# Reshaping a nanobody against the pilus assembly protein PilZ

The target, PilZ from Desulfuromonadales (possibly one domain of it): MSTETLARTAARRRYLPSPLLVLRSASPAHGRVFFGYARNISRSGLYISTVNPRQPGSRFHLEVPIPPLGRCVSCVCEVVWKRDFSPACPYDPGMGMKFIDLDEDIARIIDGWVIQQEMVSAES

The starting binder, a nanobody: QVQLVESGGGLVQAEGSLRLSCLVSGDYFSLYLAGWYRQAPGKQREFVARINYEGRTKYADSVRGRFTISKDNSKKTLYLQMGSLQPEDTAVYYCRLLFPDDYWGQGTQVTVSS

Computed backbone of the complex, before any changes:
């Protein structure tokens, strides 16, 4: 796979018109708890919108809904960067996360899904 | 692995109709962008029609209004209903599944006589 093709695959992050409600797996006593909204997604990661972004390097067991699959995908995700809330900042606070243990078949499905979403948006 | 088997091609007179089918083996058929392409002798393969995972369709200008793409997710089958056929529609027709992967069928010959 060429460097350009690999870079395009890794950079295929698409804005989601409907954000995905992401849950974190907590202890058995708490089950799943709200984590944030995914605003974009790619085969390698996602951007979570939240007023409480976590520190880079932190890892969480997340439940990410994948609408065309009709189910959530459980994955360990790591915070790569964050953007803190600021009244002067024009951007929403949140964090970029990468998937650590995402099944390759699911990664390919996510990539196909977001590409098709972009084609629908461009055609309307 | 995914395999695609086309059927329904043949010889038909101008203004006639044919229905092509593409039976898909493998998982996740419903999630693919599914389409039909064709290649006439001496020409490059060209887009004919596609249908995405939500059912949204797109057609080449040359076939819009005459051809209809559809699919049946429960039967894992892609269809192309071809009406008002003209000699210029003579080609080998291929089904294709795209995103996340890229699969082609082996093609089925459609010949339109005057």
């Amino acid at each position: 796979m060429s460097t350009e093709t690999l870079a395009r695959t890794a950079a295929r992050r698409r804005y989601l018109p409907s954000p995905l409600l992401v849950l974190r797996s907590a202890s058995p006593a708490h089950g799943r708890v709200f984590f944030g909204y995914a605003r974009n997604i790619s085969r390698s990661g996602l951007y979570i919108s939240t007023v409480n972004p976590r520190q880079p390097g932190s890892r969480f067991h997340l439940e990410v809904p994948i609408p065309p699959l009709g189910r959530c995908v459980s994955c360990v995700c790591e915070v790569v960067w964050k953007r803190d809330f600021s009244p002067a900042c024009p951007y929403d606070p949140g964090m970029g996360m990468k998937f650590i243990d995402l099944d390759e078949d699911i990664a390919r499905i996510i990539d196909g899904w977001v590409i098709q979403q972009e084609m629908v948006s461009a055609e309307s | 692995q995914v395999q695609l088997v086309e059927s329904g091609g043949g010889l038909v007179q101008a203004e006639g109709s044919l229905r092509l089918s593409c039976l898909v083996s493998g998982d996740y058929f419903s999630l693919y962008l599914a389409g039909w392409y064709r290649q006439a002798p001496g020409k490059q393969r060209e887009f004919v029609a596609r249908i995405n995972y939500e059912g949204r369709t797109k057609y080449a200008d040359s076939v819009r209004g005459r051809f209809t793409i559809s699919k049946d997710n429960s039967k894992k089958t892609l269809y192309l209903q071809m009406g008002s056929l003209q000699p210029e529609d003579t080609a080998v027709y291929y089904c294709r599944l795209l995103f996340p992967d890229d699969y082609w069928g082996q093609g089925t010959q459609v010949t339109v006589s005057s």

The site is mostly helical, combining the target's Pro67, Pro68 and Leu69 with the stretch from Asp105 to Glu123. All three binding loops of the nanobody, CDR1 to CDR3, reach it. Numbering is sequential along each chain, with no antibody scheme.

Every structure and outcome here is computed, and none is measured. Each round makes substitutions in the parent, the best binder so far, and is judged against it.

## Round 1: threonine in place of Leu33, phenylalanine in place of Tyr53 and of Leu98

Q: For predicted binding, is this variant an upgrade or a downgrade?

A: A downgrade, with no reliable model of the complex. In the parent, Leu33 (CDR1) rests against the target's Gln116 and Met119, while Leu98 (CDR3) only grazes Gln116. Tyr53 (CDR2) hydrogen-bonds to the target's Trp113 and Gln117. Losing its hydroxyl or shrinking Leu33 could hurt, but the effects cannot be separated.

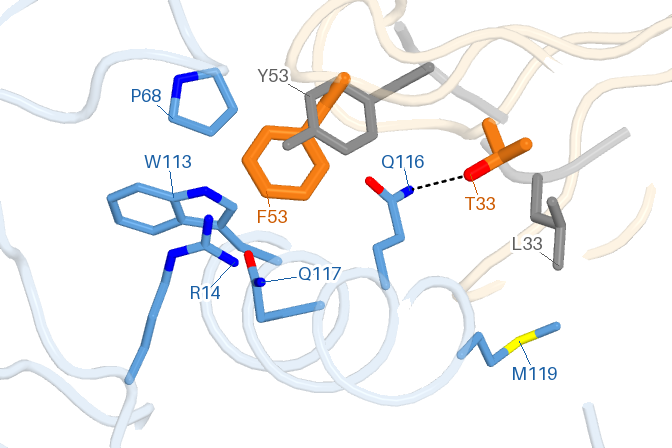
Positions 53 and 33 as phenylalanine and threonine near the target's Trp113, Gln116 and Met119, with old side chains gray, new ones orange and target residues blue. Dashes in these pictures mark polar contacts in a single prediction; some don't hold up in repeat predictions, and the text doesn't count them.

## Round 2: glycine in place of Phe99

Q: What is the predicted effect of Gly99 on complex formation?

A: It is disfavoured, and the binder's placement becomes uncertain. Phe99 (CDR3) lies across the target's Gly112, Ile115, Gln116 and Met119. Glycine probably leaves that patch uncovered and loosens the loop.

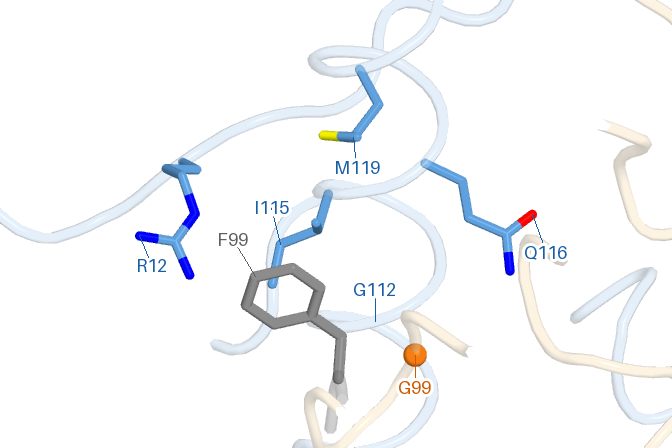
Glycine in place of Phe99, beside the target's Gly112, Ile115, Gln116 and Met119.

## Round 3: phenylalanine in place of Tyr53, glycine in place of Pro100

Q: Is this pair expected to hold the target more firmly than the parent does?

A: No, less firmly, and no dependable complex emerges. Pro100 (CDR3) normally leans on the target's Arg108. Either the added flexibility of glycine or the missing hydroxyl at 53 could be responsible.

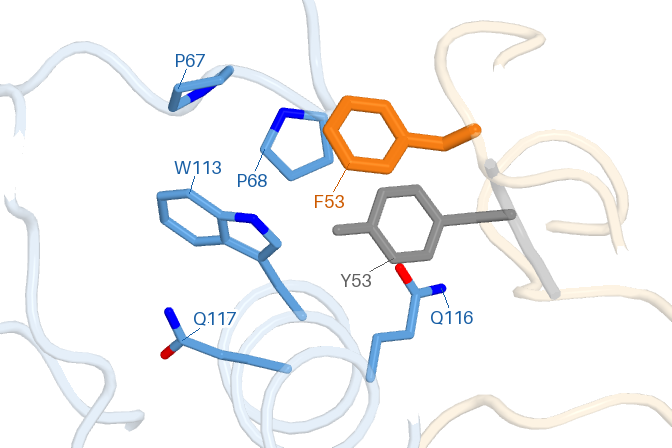
Phenylalanine in place of Tyr53, near the target's Pro68, Trp113 and Gln117.

## Round 4: phenylalanine in place of Asn52

Q: Any binding benefit from Phe52?

A: Yes, a predicted benefit, making this the new parent. Asn52 (CDR2) hardly reaches the target's Gln116 and Val120, whereas the ring sits against both and Met119, plausibly burying more nonpolar surface. The binder's Tyr37 and Arg50 also gain polar contacts with the target's Glu4.

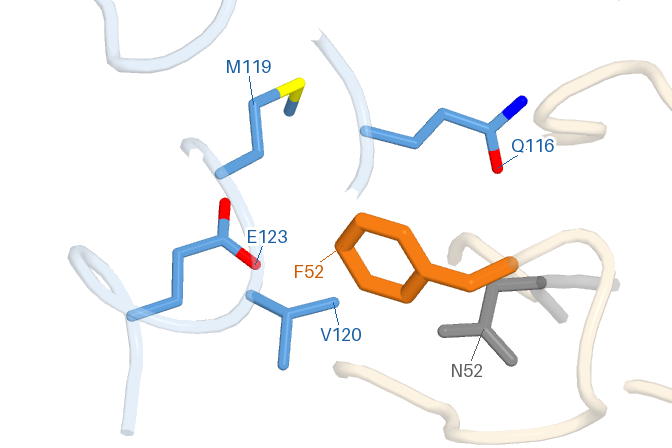
Phenylalanine in place of Asn52, beside the target's Gln116, Met119 and Val120.

## Round 5: glutamate in place of Asp102

Q: Is Glu102 a predicted upgrade or downgrade?

A: Neither; a sideways move, so the parent stays. Asp102 (CDR3) forms a salt bridge with the target's Arg8, while the longer glutamate ends up near the like-charged Glu4. That looks unfavourable, so the contacts do not explain the tie.

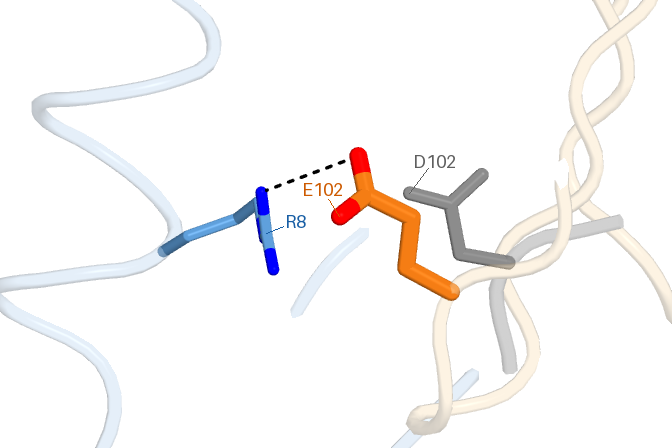
Glutamate in place of Asp102, with the target's Arg8.

## Round 6: tyrosine in place of Pro100

Q: How is Tyr100 predicted to affect complex formation?

A: It is strongly disfavoured, leaving no trustworthy model of the complex. The compact proline by the target's Arg108 may be shaping CDR3, and tyrosine both removes that constraint and demands more room.

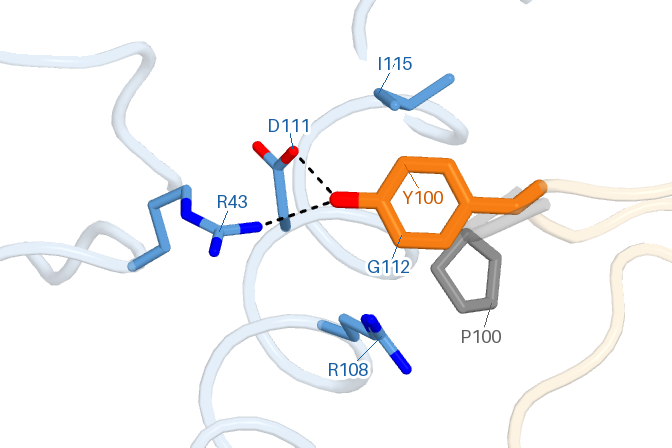
Tyrosine in place of Pro100, near the target's Arg108, Asp111 and Gly112.

## Round 7: valine in place of Leu31, asparagine in place of Phe52, tryptophan in place of Tyr53

Q: Is this trio expected to bind the target more firmly?

A: Yes, far more firmly, and it becomes the parent. Val31 (CDR1) keeps leucine's contacts with the target's Pro68 and Ile109 and adds Leu69. The broader Trp53 gives up the hydrogen bond to the target's Trp113 but still lies against it, and extends to Pro67 and Gln117. The binder's Ser30 gains a hydrogen bond to the backbone of the target's Pro68.

Asn52 makes little contact, and the links to the target's Glu4 vanish. A closer fit around the prolines may outweigh those losses, though no single substitution can take the credit.

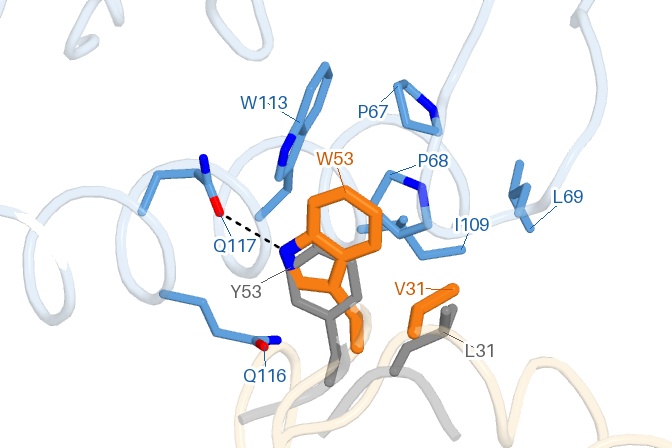
Tryptophan in place of Tyr53 and valine in place of Leu31, around the target's Pro67, Pro68, Leu69 and Trp113.

## Round 8: methionine in place of Leu33

Q: Any predicted benefit from Met33?

A: No benefit, no harm, and Leu33 stays. Methionine is similarly large and nonpolar, and meets the same target residues, Gln116 and Met119.

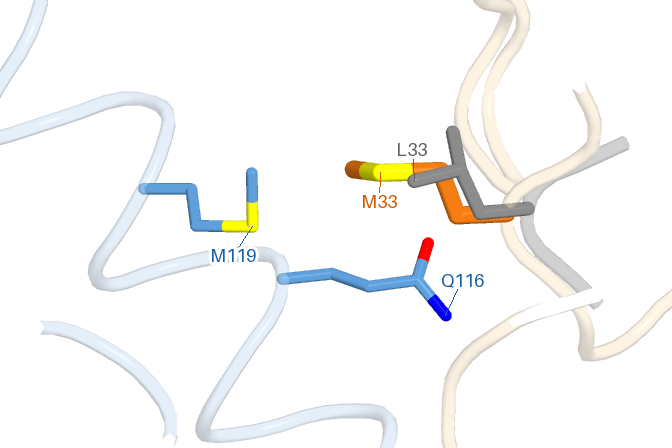
Methionine in place of Leu33, beside the target's Gln116 and Met119.

## Round 9: glutamate in place of Leu98

Q: For predicted binding, is Glu98 a step up or down?

A: Neither, so it is not kept. Both side chains merely brush the target's Gln116, which probably explains why a new charge matters so little.

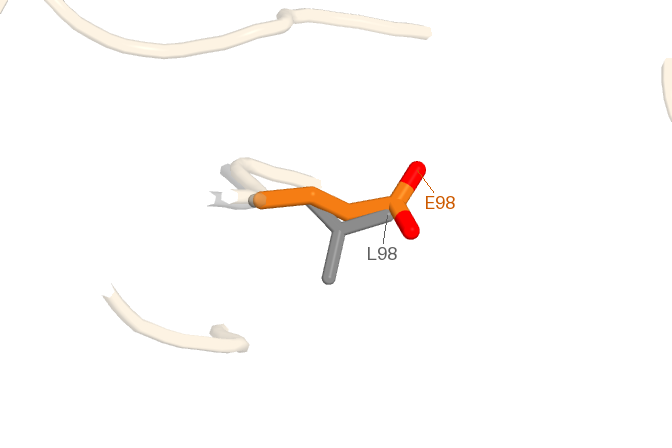
Glutamate in place of Leu98, with no target residue close enough to be drawn.

## Round 10: methionine in place of Arg56, tyrosine in place of Asp101

Q: What is this pair predicted to do to complex formation?

A: It leaves it about unchanged, and the parent stands. Met56 (CDR2) loses most of arginine's contact with the target's Val120. Tyr101 (CDR3) trades a salt bridge with the target's Arg108 for packing against it and a hydrogen bond to Asp105. The binder's Phe99 also slips off the target's Gln116 and Met119, so gains and losses may cancel.

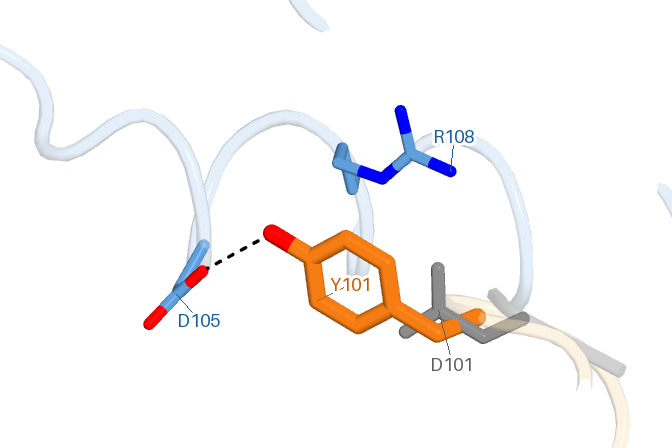
Tyrosine in place of Asp101, near the target's Asp105 and Arg108.

## Round 11: phenylalanine in place of Ser30

Q: Is Phe30 expected to tighten the hold on the target?

A: No, it loosens it. The ring in CDR1 touches the target's Pro68 and Leu69, but serine's hydrogen bond to the Pro68 backbone goes, as does the contact of the binder's Val31 with Leu69. The new packing apparently fails to repay those losses.

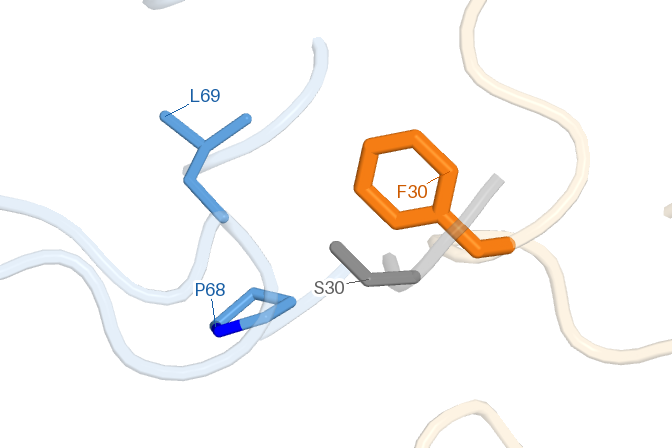
Phenylalanine in place of Ser30, beside the target's Pro68 and Leu69.

## Round 12: alanine in place of Ser30, isoleucine in place of Phe99, valine in place of Pro100

Q: Any binding benefit from these substitutions?

A: None. They are a large predicted liability, with no credible placement of the binder. Gone together are the hydroxyl by the target's Pro68, the ring over Gly112 and the proline against Arg108 and Ile109. Any of these losses could matter.

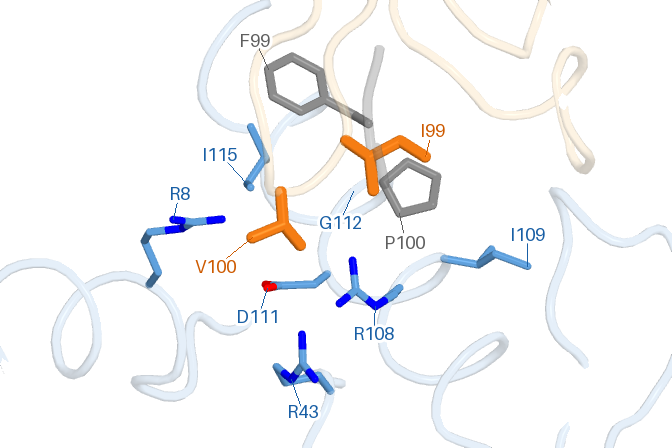
Isoleucine in place of Phe99 and valine in place of Pro100, near the target's Arg108, Ile109, Gly112 and Ile115.

## Round 13: serine in place of Leu33

Q: Is Ser33 a predicted upgrade or downgrade?

A: A large downgrade. Serine still touches the target's Gln116 but falls short of Met119. Since methionine is tolerated here, the position seems to need nonpolar bulk.

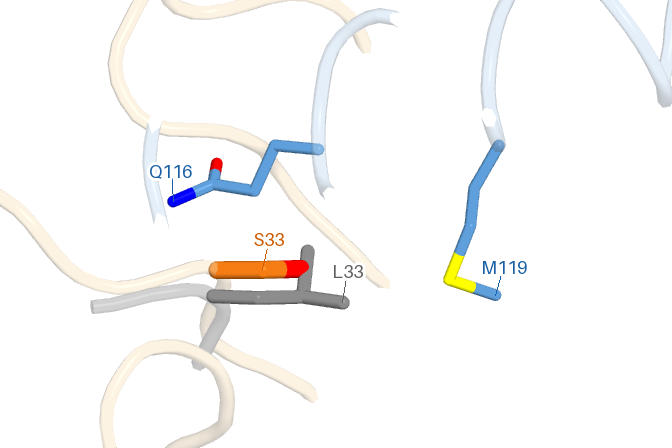
Serine in place of Leu33, with the target's Gln116 and Met119.

## Round 14: leucine in place of Val31, tyrosine in place of Trp53, glycine in place of Pro100

Q: What is the predicted outcome for complex formation?

A: It is strongly disfavoured, and the binding arrangement is unresolved. The variant undoes the parent's fit around the target's Pro67 to Leu69 and removes the proline beside Arg108, so the cause may lie in either region or both.

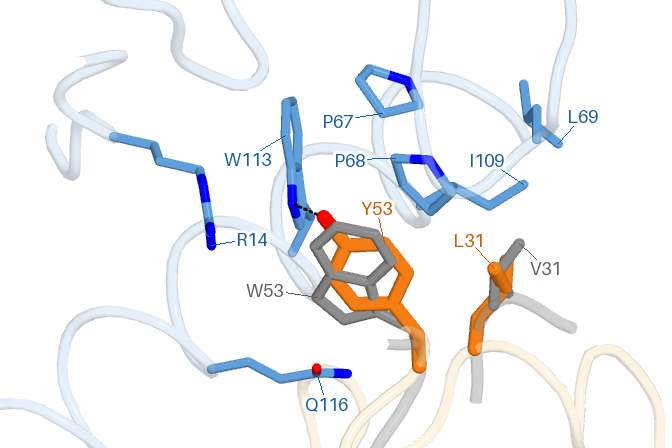
Tyrosine in place of Trp53 and leucine in place of Val31, near the target's Pro67, Pro68, Leu69 and Trp113.

## Round 15: phenylalanine in place of Asn52, glycine in place of Asp101

Q: Is the target expected to be held more firmly with this pair?

A: Yes, more firmly, and both are carried forward. Phe52 again covers the target's Gln116, Met119 and Val120. Gly101 gives up the salt bridge with the target's Arg108 and makes no lasting contact. Round 4 suggests the ring helps, while glycine's own effect is unknown.

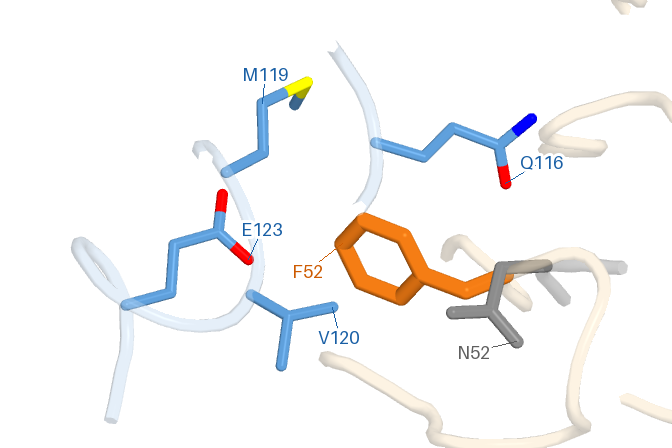
Phenylalanine in place of Asn52, near the target's Gln116, Met119, Val120 and Glu123.

## Round 16: leucine in place of Val31, asparagine in place of Phe52, tyrosine in place of Trp53

Q: Any predicted benefit from this combination?

A: None. It is a large liability, and no convincing complex forms. All three positions return to their starting residues, giving up packing that reaches from the target's Pro67 to Val120. They appear important as a group, although their shares are unknown.

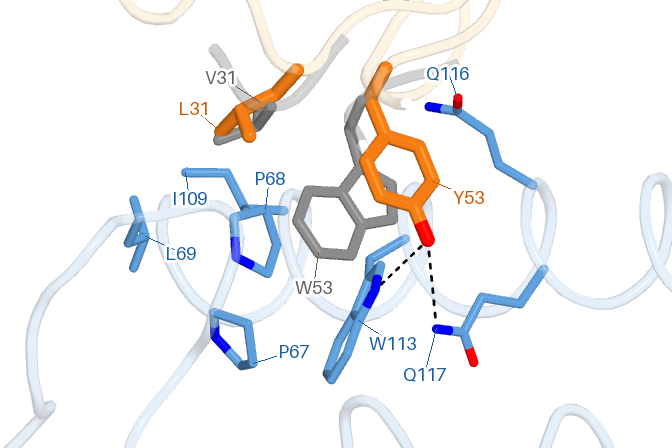
Tyrosine in place of Trp53 and leucine in place of Val31, beside the target's Pro68, Ile109, Trp113 and Gln116.

## Round 17: isoleucine in place of Phe52

Q: For predicted binding, is Ile52 an upgrade or a downgrade?

A: Neither; a sideways move, so Phe52 stays. Isoleucine keeps the target's Val120 but loses Gln116 and Met119, while the binder's Lys58 gains a salt bridge with the target's Glu123. That may compensate, or nonpolar contact with Val120 may suffice.

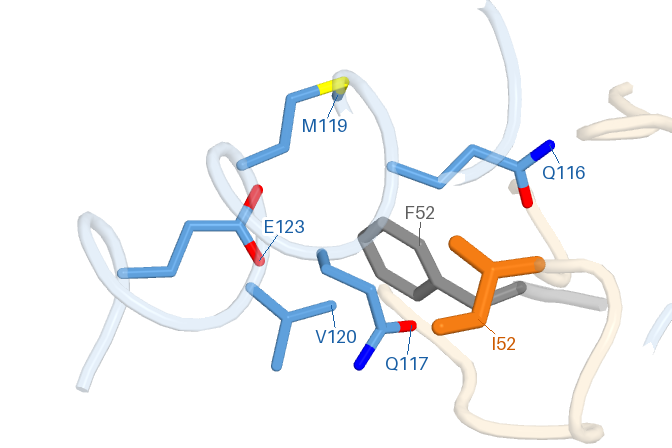
Isoleucine in place of Phe52, near the target's Gln116, Met119 and Val120.

## The final design

The best design, from round 15: QVQLVESGGGLVQAEGSLRLSCLVSGDYFSVYLAGWYRQAPGKQREFVARIFWEGRTKYADSVRGRFTISKDNSKKTLYLQMGSLQPEDTAVYYCRLLFPGDYWGQGTQVTVSS

It differs from the start at Val31, Phe52, Trp53 and Gly101. Its predicted binding is far better, and its interface is modelled with confidence.

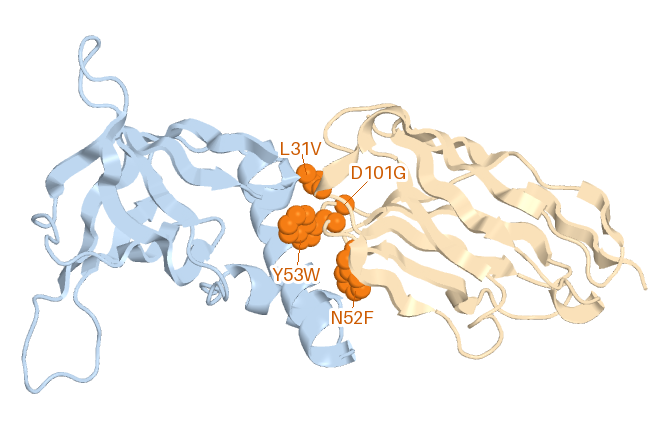
The whole final complex, with the target pale blue, the binder pale orange and side chains that differ from the start as orange spheres.

## What this target wants from a binder

The predictions favour nonpolar coverage of the target's Pro67 to Leu69 and of the helical face from Ile109 to Val120. Around the prolines, they favour the binder's Val31 and Trp53, tested only together, with Ser30 hydrogen-bonding to the target's backbone. Along the helix, they favour leucine or methionine at binder position 33, phenylalanine or isoleucine at 52, phenylalanine at 99 and proline at 100. Binder backbone at 31, 53 and 99 hydrogen-bonds to the target's Gln116, at the centre of the modelled interface.

Binder positions 98, 101 and 102 appear more forgiving, and the salt bridges at 101 and 102 seem dispensable. The predictions argue against a small polar residue at 33, glycine at 99, and bulky rings at 30 or 100.